Designing a nanobody against a bacterial glutaredoxin

The target is a bacterial glutaredoxin, a small protein of thiol-disulfide exchange.

Target sequence: MSKPAVDIYTKFTCGYCHRAKQLLSSKGVEFNEFDISMGGADKAKMLERAPNARTVPQIFIGDIHVGGSDDLAALERDGKLDAMLAG

Starting nanobody sequence: QVQLVESGGALVQPGGSLRLSCAASGFTDDPIYARWYRQAPGKEREWVAGMLIVLGRLSYEDSVKGRFTISRDDARNTVYLQMNSLKPEDTAVYYCNVFDSEHYWGQGTQVTVSS

The two are predicted to dock like this:
Amino acid sequence: MSKPAVDIYTKFTCGYCHRAKQLLSSKGVEFNEFDISMGGADKAKMLERAPNARTVPQIFIGDIHVGGSDDLAALERDGKLDAMLAG
Amino acid sequence: QVQLVESGGALVQPGGSLRLSCAASGFTDDPIYARWYRQAPGKEREWVAGMLIVLGRLSYEDSVKGRFTISRDDARNTVYLQMNSLKPEDTAVYYCNVFDSEHYWGQGTQVTVSS
Repeated sequence: MSKPAVDIYTKFTCGYCHRAKQLLSSKGVEFNEFDISMGGADKAKMLERAPNARTVPQIFIGDIHVGGSDDLAALERDGKLDAMLAG
Repeated sequence: QVQLVESGGALVQPGGSLRLSCAASGFTDDPIYARWYRQAPGKEREWVAGMLIVLGRLSYEDSVKGRFTISRDDARNTVYLQMNSLKPEDTAVYYCNVFDSEHYWGQGTQVTVSS
């Protein structure tokens, strides 16, 4: 199986977004970042994929909705993140 | 030895309901996620629904939102797909996929939605 795409939806001036991106970068992940600060198509897409999302960041590994920065950190703490990223 | 067995596929009329089951055995720990895929004749296998088990987070493909529900019975080590308001375009072989560092697939169960 090829590695799943990693998508992260963010806003400018977002500390949790920076933490999430730092964790992903520390794993060598080439993630796709979608800045939704001004709304538009990227915000609409995020809400399509995660209709109940109320915060940023929102992180997806392939078709799996992970959630936000704390959720990503929990996967790392539980030793699950590397396997998910390798797909 | 890990095994996945899907069941519950049937012939139903449009608007009907079915519940698919994926019975998992041979896992030593909870898997990371479970997903349902489907494959219609002549088409590529497509993702339908997923559960990130460690966080309890559910995801659905757009065309099934509000009609299909993925759930799990931890005591029975079984993942379900409740399918309501079935349409002819839901006709496919449905596959269970479970991931725990490796991907495991079941044999599939046939769902046919036809008058």

The site on the target combines a stretch of strand with accessible backbone (I64 to G67), neighboring helical residues (D71, A74, L75, K80, A83, M84) and the terminal G87. Numbering runs sequentially along each chain and follows no antibody scheme. All structures and outcomes here are predictions from a model, and none has been checked by experiment. Each step makes its replacements in the binder, starting from the best design so far.

1. What happens with S59R in CDR2 and F99T in CDR3? Result: The pair is strongly disfavored by the calculation and is dropped. S59 hydrogen-bonds to the backbone of target H65, and F99 rests against target A83 and G87. The variant cannot be placed reliably. Arginine may crowd the strand, or threonine may cover too little surface.

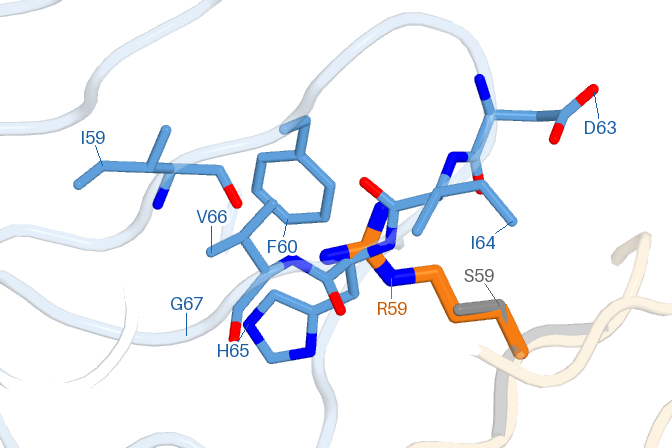
S59R is overlaid on the earlier pose near target D63 to G67, with the old side chain gray, the new one orange and target residues blue. These views use one predicted model apiece and draw its polar contacts as dashes; the text follows the consensus of the predictions, so the two can differ.

2. How does the binder respond to I32P in CDR1 with L52Y in CDR2? Result: It scores far below the starting design, which stays. I32 lies against target K80 and M84, and L52 against target I64, V66 and M84. No dependable arrangement emerges for the variant. Proline could distort the loop, and tyrosine could be too bulky for this hydrophobic patch.

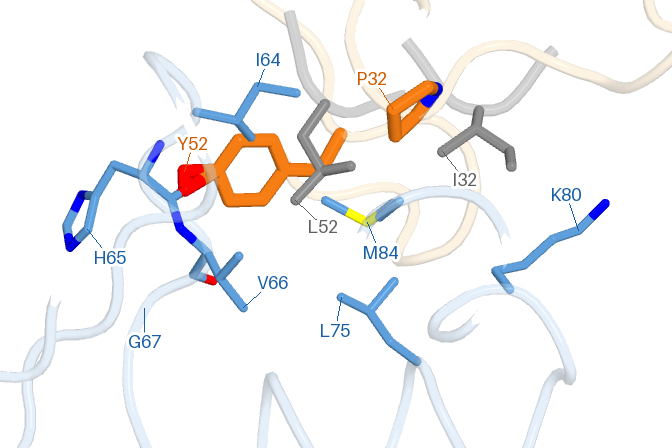
I32P and L52Y are shown with target I64, V66, K80 and M84.

3. What about R57S in CDR2 together with F99D? Result: The variant is predicted to bind far worse and is discarded. R57 contacts target H65 and V66, hydrogen-bonds to the V66 backbone and forms a salt bridge with target D71. The new contacts are uncertain, but serine probably lacks that reach, and aspartate puts a charge where a nonpolar ring sat.

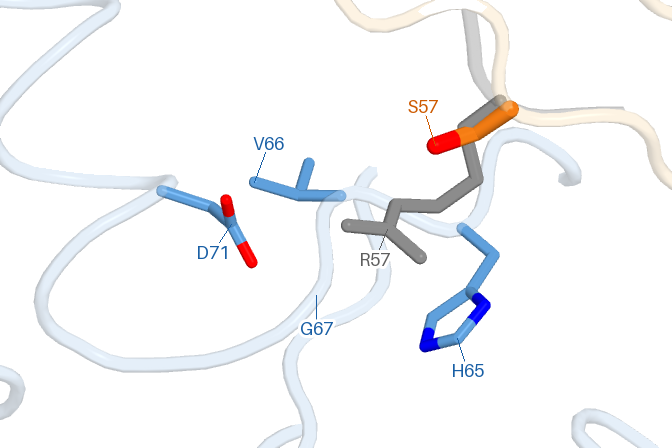
R57S is superimposed on the earlier pose beside target H65, V66, G67 and D71.

4. Does a charge reversal in CDR3, E102R, matter? Result: It is predicted to be about neutral and is not kept. Neither side chain makes a lasting contact with the target, which may explain the indifference.

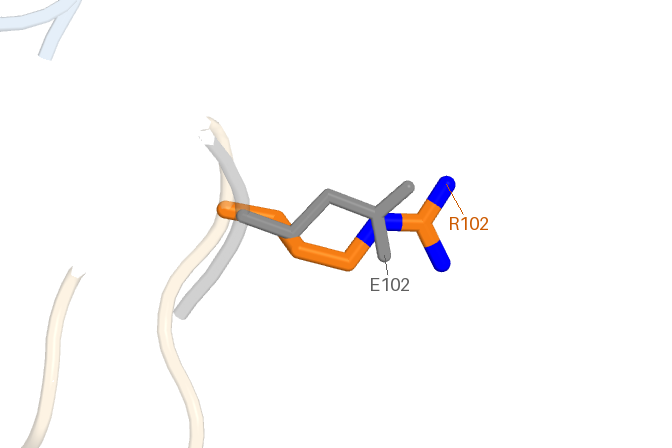
E102R is shown with no target residue close enough to draw.

5. What does L55N do in CDR2? Result: It is predicted to stabilize the complex and is carried forward. Leucine lies against target D71 and L75, whereas asparagine hydrogen-bonds to the backbone of target V66. Binder Y33 also gains contact with target M84, and binder S59 bonds to the backbone of target D63. A small amide plausibly suits a spot between exposed backbone and an acidic side chain.

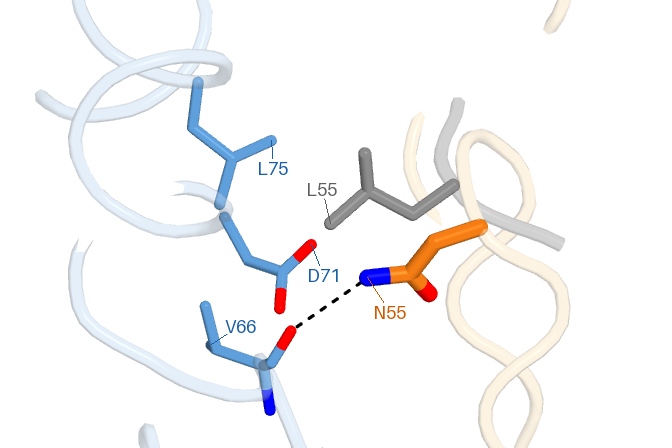
L55N is shown with target V66, D71 and L75.

6. How does R57Q fare? Result: It scores below the best design so far, so arginine stays. Glutamine still meets target H65 but gives up the G67 contact, the V66 backbone bond and the D71 salt bridge. Binder N55 picks up a hydrogen bond to target D71, apparently too little compensation in this setting.

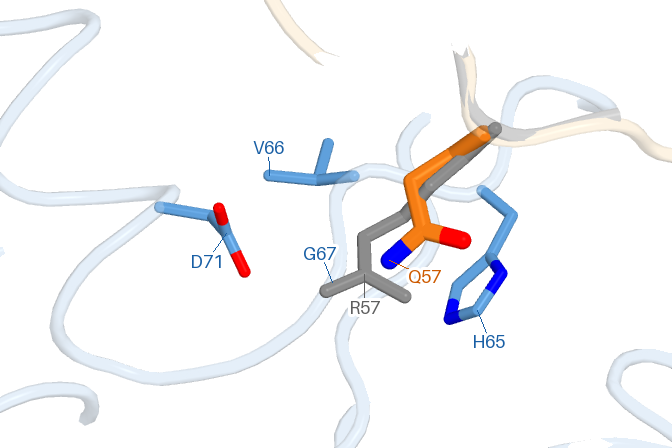
R57Q is shown with target H65, V66, G67 and D71.

7. What follows from N55E with S101M in CDR3? Result: The pair is predicted to be highly deleterious and is dropped. N55 bonds to the backbone of target V66, while S101 only grazes target A83. The variant's position is unresolved. Glutamate's side chain cannot donate a hydrogen bond and may repel target D71, though methionine could also be responsible.

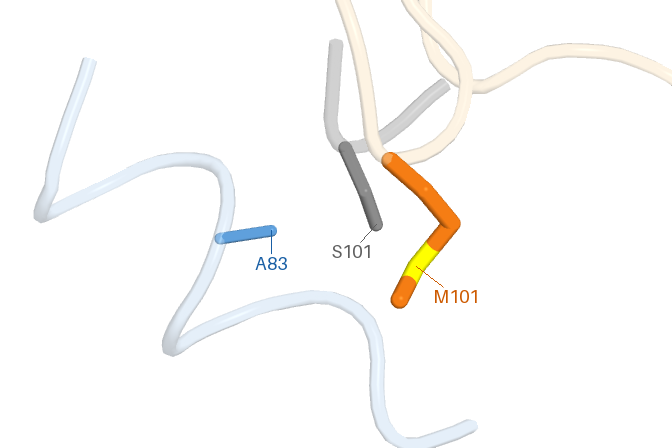
S101M is laid onto the earlier pose next to target A83.

8. What if isoleucine enters twice, as R57I and F99I? Result: The calculation strongly disfavors the variant, and it is set aside. Isoleucine cannot reproduce arginine's polar bonds to target V66 and D71, or phenylalanine's flat face against target A83, M84 and G87. Without a trustworthy structure or separate variants, the two effects cannot be told apart.

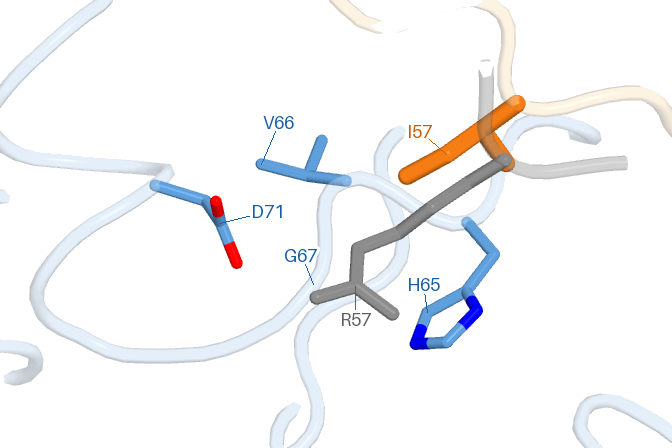
R57I is shown with target H65, V66, G67 and D71.

9. What is the effect of H103N in CDR3? Result: The variant is predicted to bind better and becomes the best design so far. Histidine hydrogen-bonds to the backbone of target G87, which asparagine merely brushes. Binder R35 also loses its salt bridge to target D63, and binder L52 loses contact with target I64 and M84. These contacts do not explain the gain.

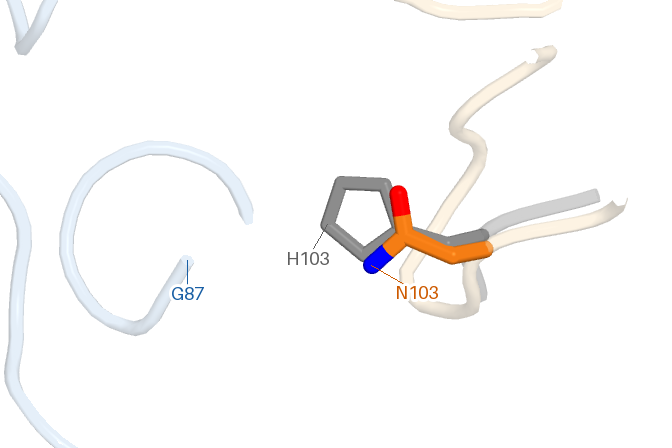
H103N is shown beside target G87.

10. How do Y33W in CDR1 and L52V work together? Result: They are predicted to destabilize the complex greatly, and neither is kept. Y33 covers target I64 and M84, and L52 meets target V66. The model cannot settle on a placement for the variant. Tryptophan may be too large here, or valine too short.

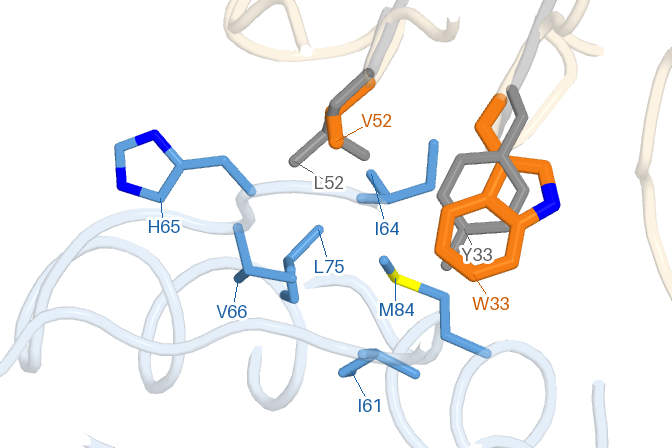
Y33W and L52V are shown with target I64, V66, L75 and M84.

11. What comes of D30S and I32R, both in CDR1? Result: The variant scores far below the best design so far and is discarded. D30 only skims target K80, whereas I32 sits against both K80 and M84. The new geometry is uncertain, but arginine would bring positive charge to a nonpolar contact beside a lysine, a plausible penalty.

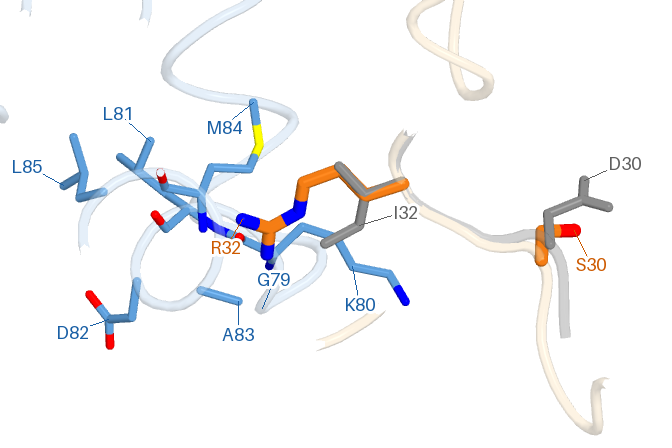
D30S and I32R are overlaid on the earlier pose near target K80, A83 and M84.

12. And Y33F combined with S59R? Result: This variant is predicted to bind far worse and is dropped. It has no reliable bound structure. Phenylalanine retains the ring that meets target I64 and M84, while arginine replaces the serine bonded to the backbone of target H65. S59R also appears in step 1, which makes it a suspect, but it is never tested alone.

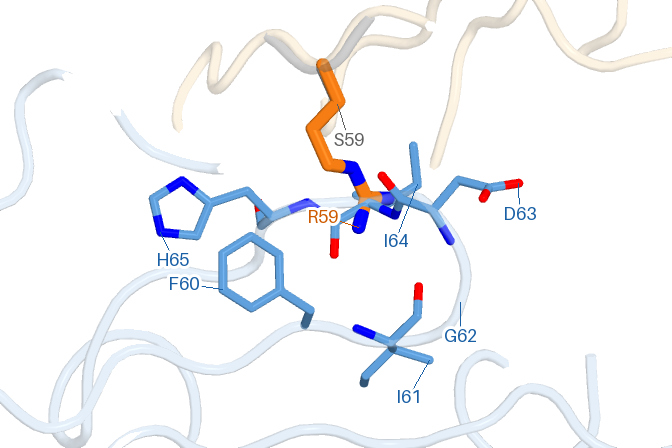
S59R is superimposed on the earlier pose near target D63, I64 and H65.

13. What happens when D29S in CDR1 accompanies E102R? Result: The pair is favored by the calculation, and both are carried forward. Neither position holds a steady target contact before or after, so contacts offer no explanation. E102R alone is about neutral in step 4, on an earlier design, which points to D29S or the combination, perhaps acting through overall charge or loop shape.

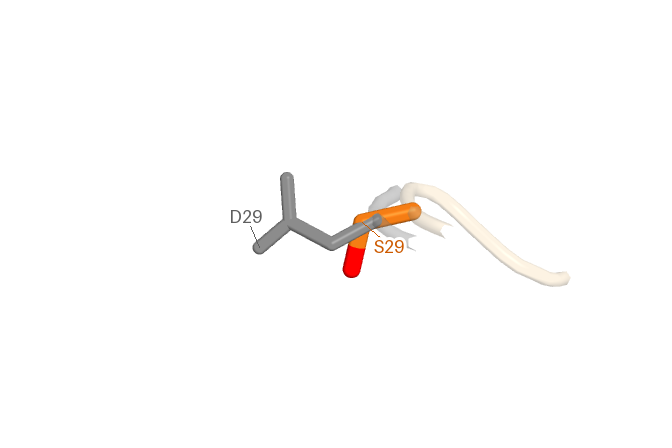
D29S is shown with no target residue near enough to draw.

14. What does a change of isomer, I32L, do? Result: It is predicted to be strongly deleterious, so isoleucine stays. Leucine still contacts target K80 and M84, and binder S59 gains a bond to the backbone of target D63. The contacts do not account for the drop; isoleucine's branching near the backbone may matter for fit.

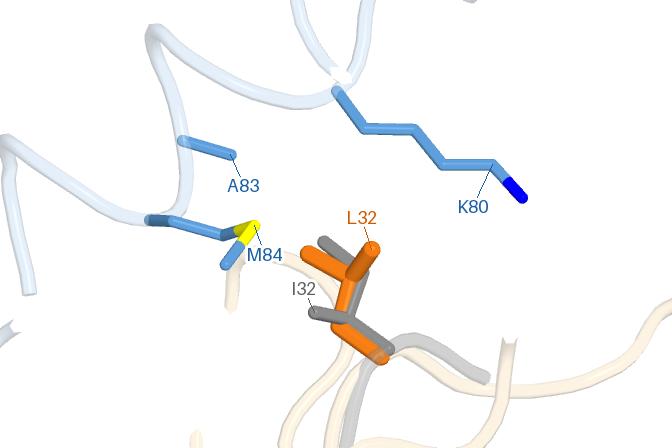
I32L is shown with target K80, A83 and M84.

15. How does an added hydroxyl, F99Y, fare? Result: It scores below the best design so far and is not kept. Tyrosine preserves the contacts with target A83 and G87 and hydrogen-bonds to the A83 backbone, while binder L52 regains target M84. Perhaps the new bond does not repay the cost of stripping water from the hydroxyl.

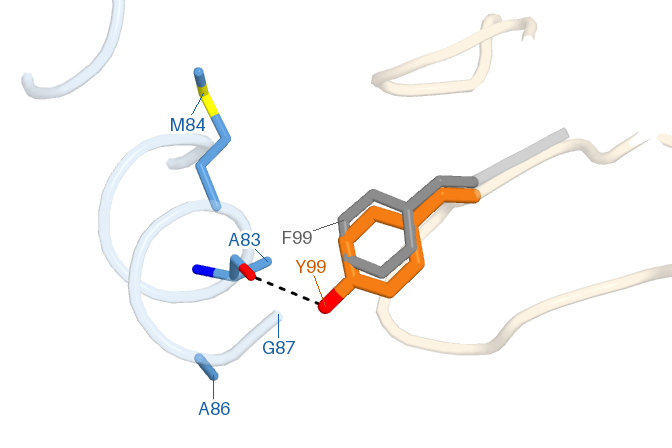
F99Y is shown with target A83, M84, A86 and G87.

16. What about an acidic replacement, I32E? Result: It is predicted to destabilize the complex severely and is discarded. Glutamate could in principle pair with target K80, but no credible bound arrangement appears. Isoleucine probably uses the hydrocarbon stem of that lysine together with target M84, a surface poorly suited to a carboxylate.

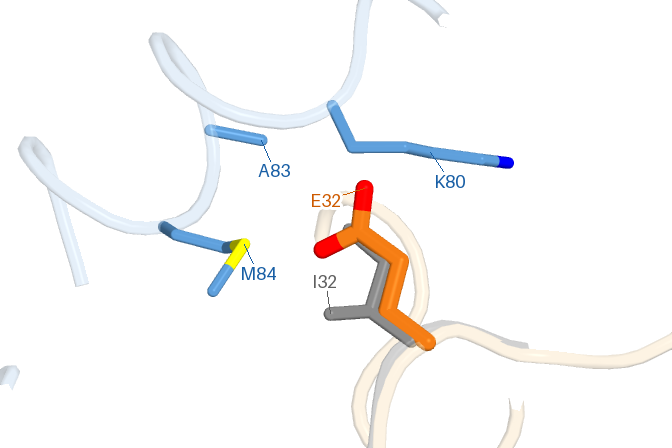
I32E is laid onto the earlier pose beside target K80, A83 and M84.

17. What do V54Y and R57I do together in CDR2? Result: They are predicted to be beneficial, and both are kept. Valine scarcely reaches target L75 and D78, whereas tyrosine lies across target D71, A74 and L75. I57 retains contact with target H65 but loses G67, the V66 backbone bond and the D71 salt bridge; binder N55 now hydrogen-bonds to D71. A similar exchange is disfavored in step 6, so tyrosine's broader contact may make the difference, although neither replacement is isolated.

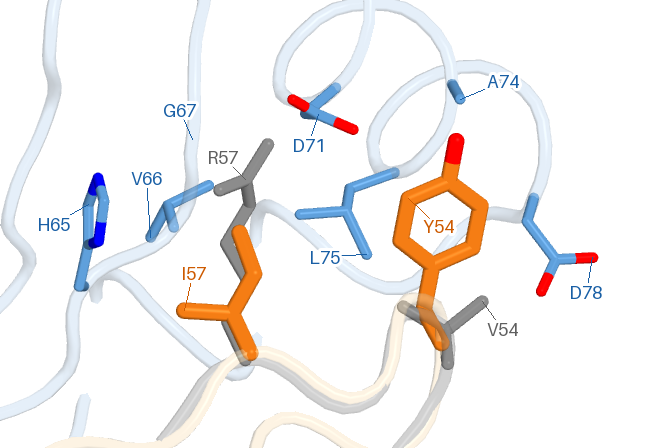
V54Y and R57I are shown with target H65, V66, D71, A74 and L75.

The best design overall carries D29S, V54Y, L55N, R57I, E102R and H103N. It scores far above the starting design, and its interface is modelled with confidence.

Final sequence: QVQLVESGGALVQPGGSLRLSCAASGFTSDPIYARWYRQAPGKEREWVAGMLIYNGILSYEDSVKGRFTISRDDARNTVYLQMNSLKPEDTAVYYCNVFDSRNYWGQGTQVTVSS

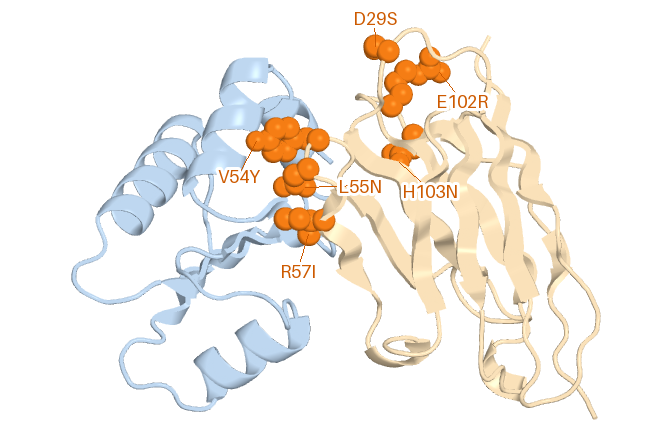
The final complex is shown with the target pale blue, the binder pale orange and the side chains that differ from the start as orange spheres.

What, then, does this target want from a binder? The predictions favor closely fitted hydrophobic and aromatic side chains: binder I32 on target K80 and M84, Y33 on target I64 and M84, L52 on target V66, and F99 on target A83 and G87. The evidence is most direct at binder positions 32 and 99, where even leucine and tyrosine, respectively, are disfavored.

Along the target strand, the predictions favor small polar side chains that bond to backbone, with binder N55 at target V66 and, less certainly, binder S59 at target H65. They also favor binder Y54 on the helix together with I57 on target H65, a combination that needs no salt bridge to target D71. In the framework, binder R35, W47 and K65 meet target I64, D63 and E48, respectively, but their importance is untested.

The predictions argue against charge at binder position 32 and against glutamine alone at 57. From paired replacements only, they also cast doubt on arginine at 59, glutamate at 55, smaller side chains at 99 and changes of size at 33 and 52.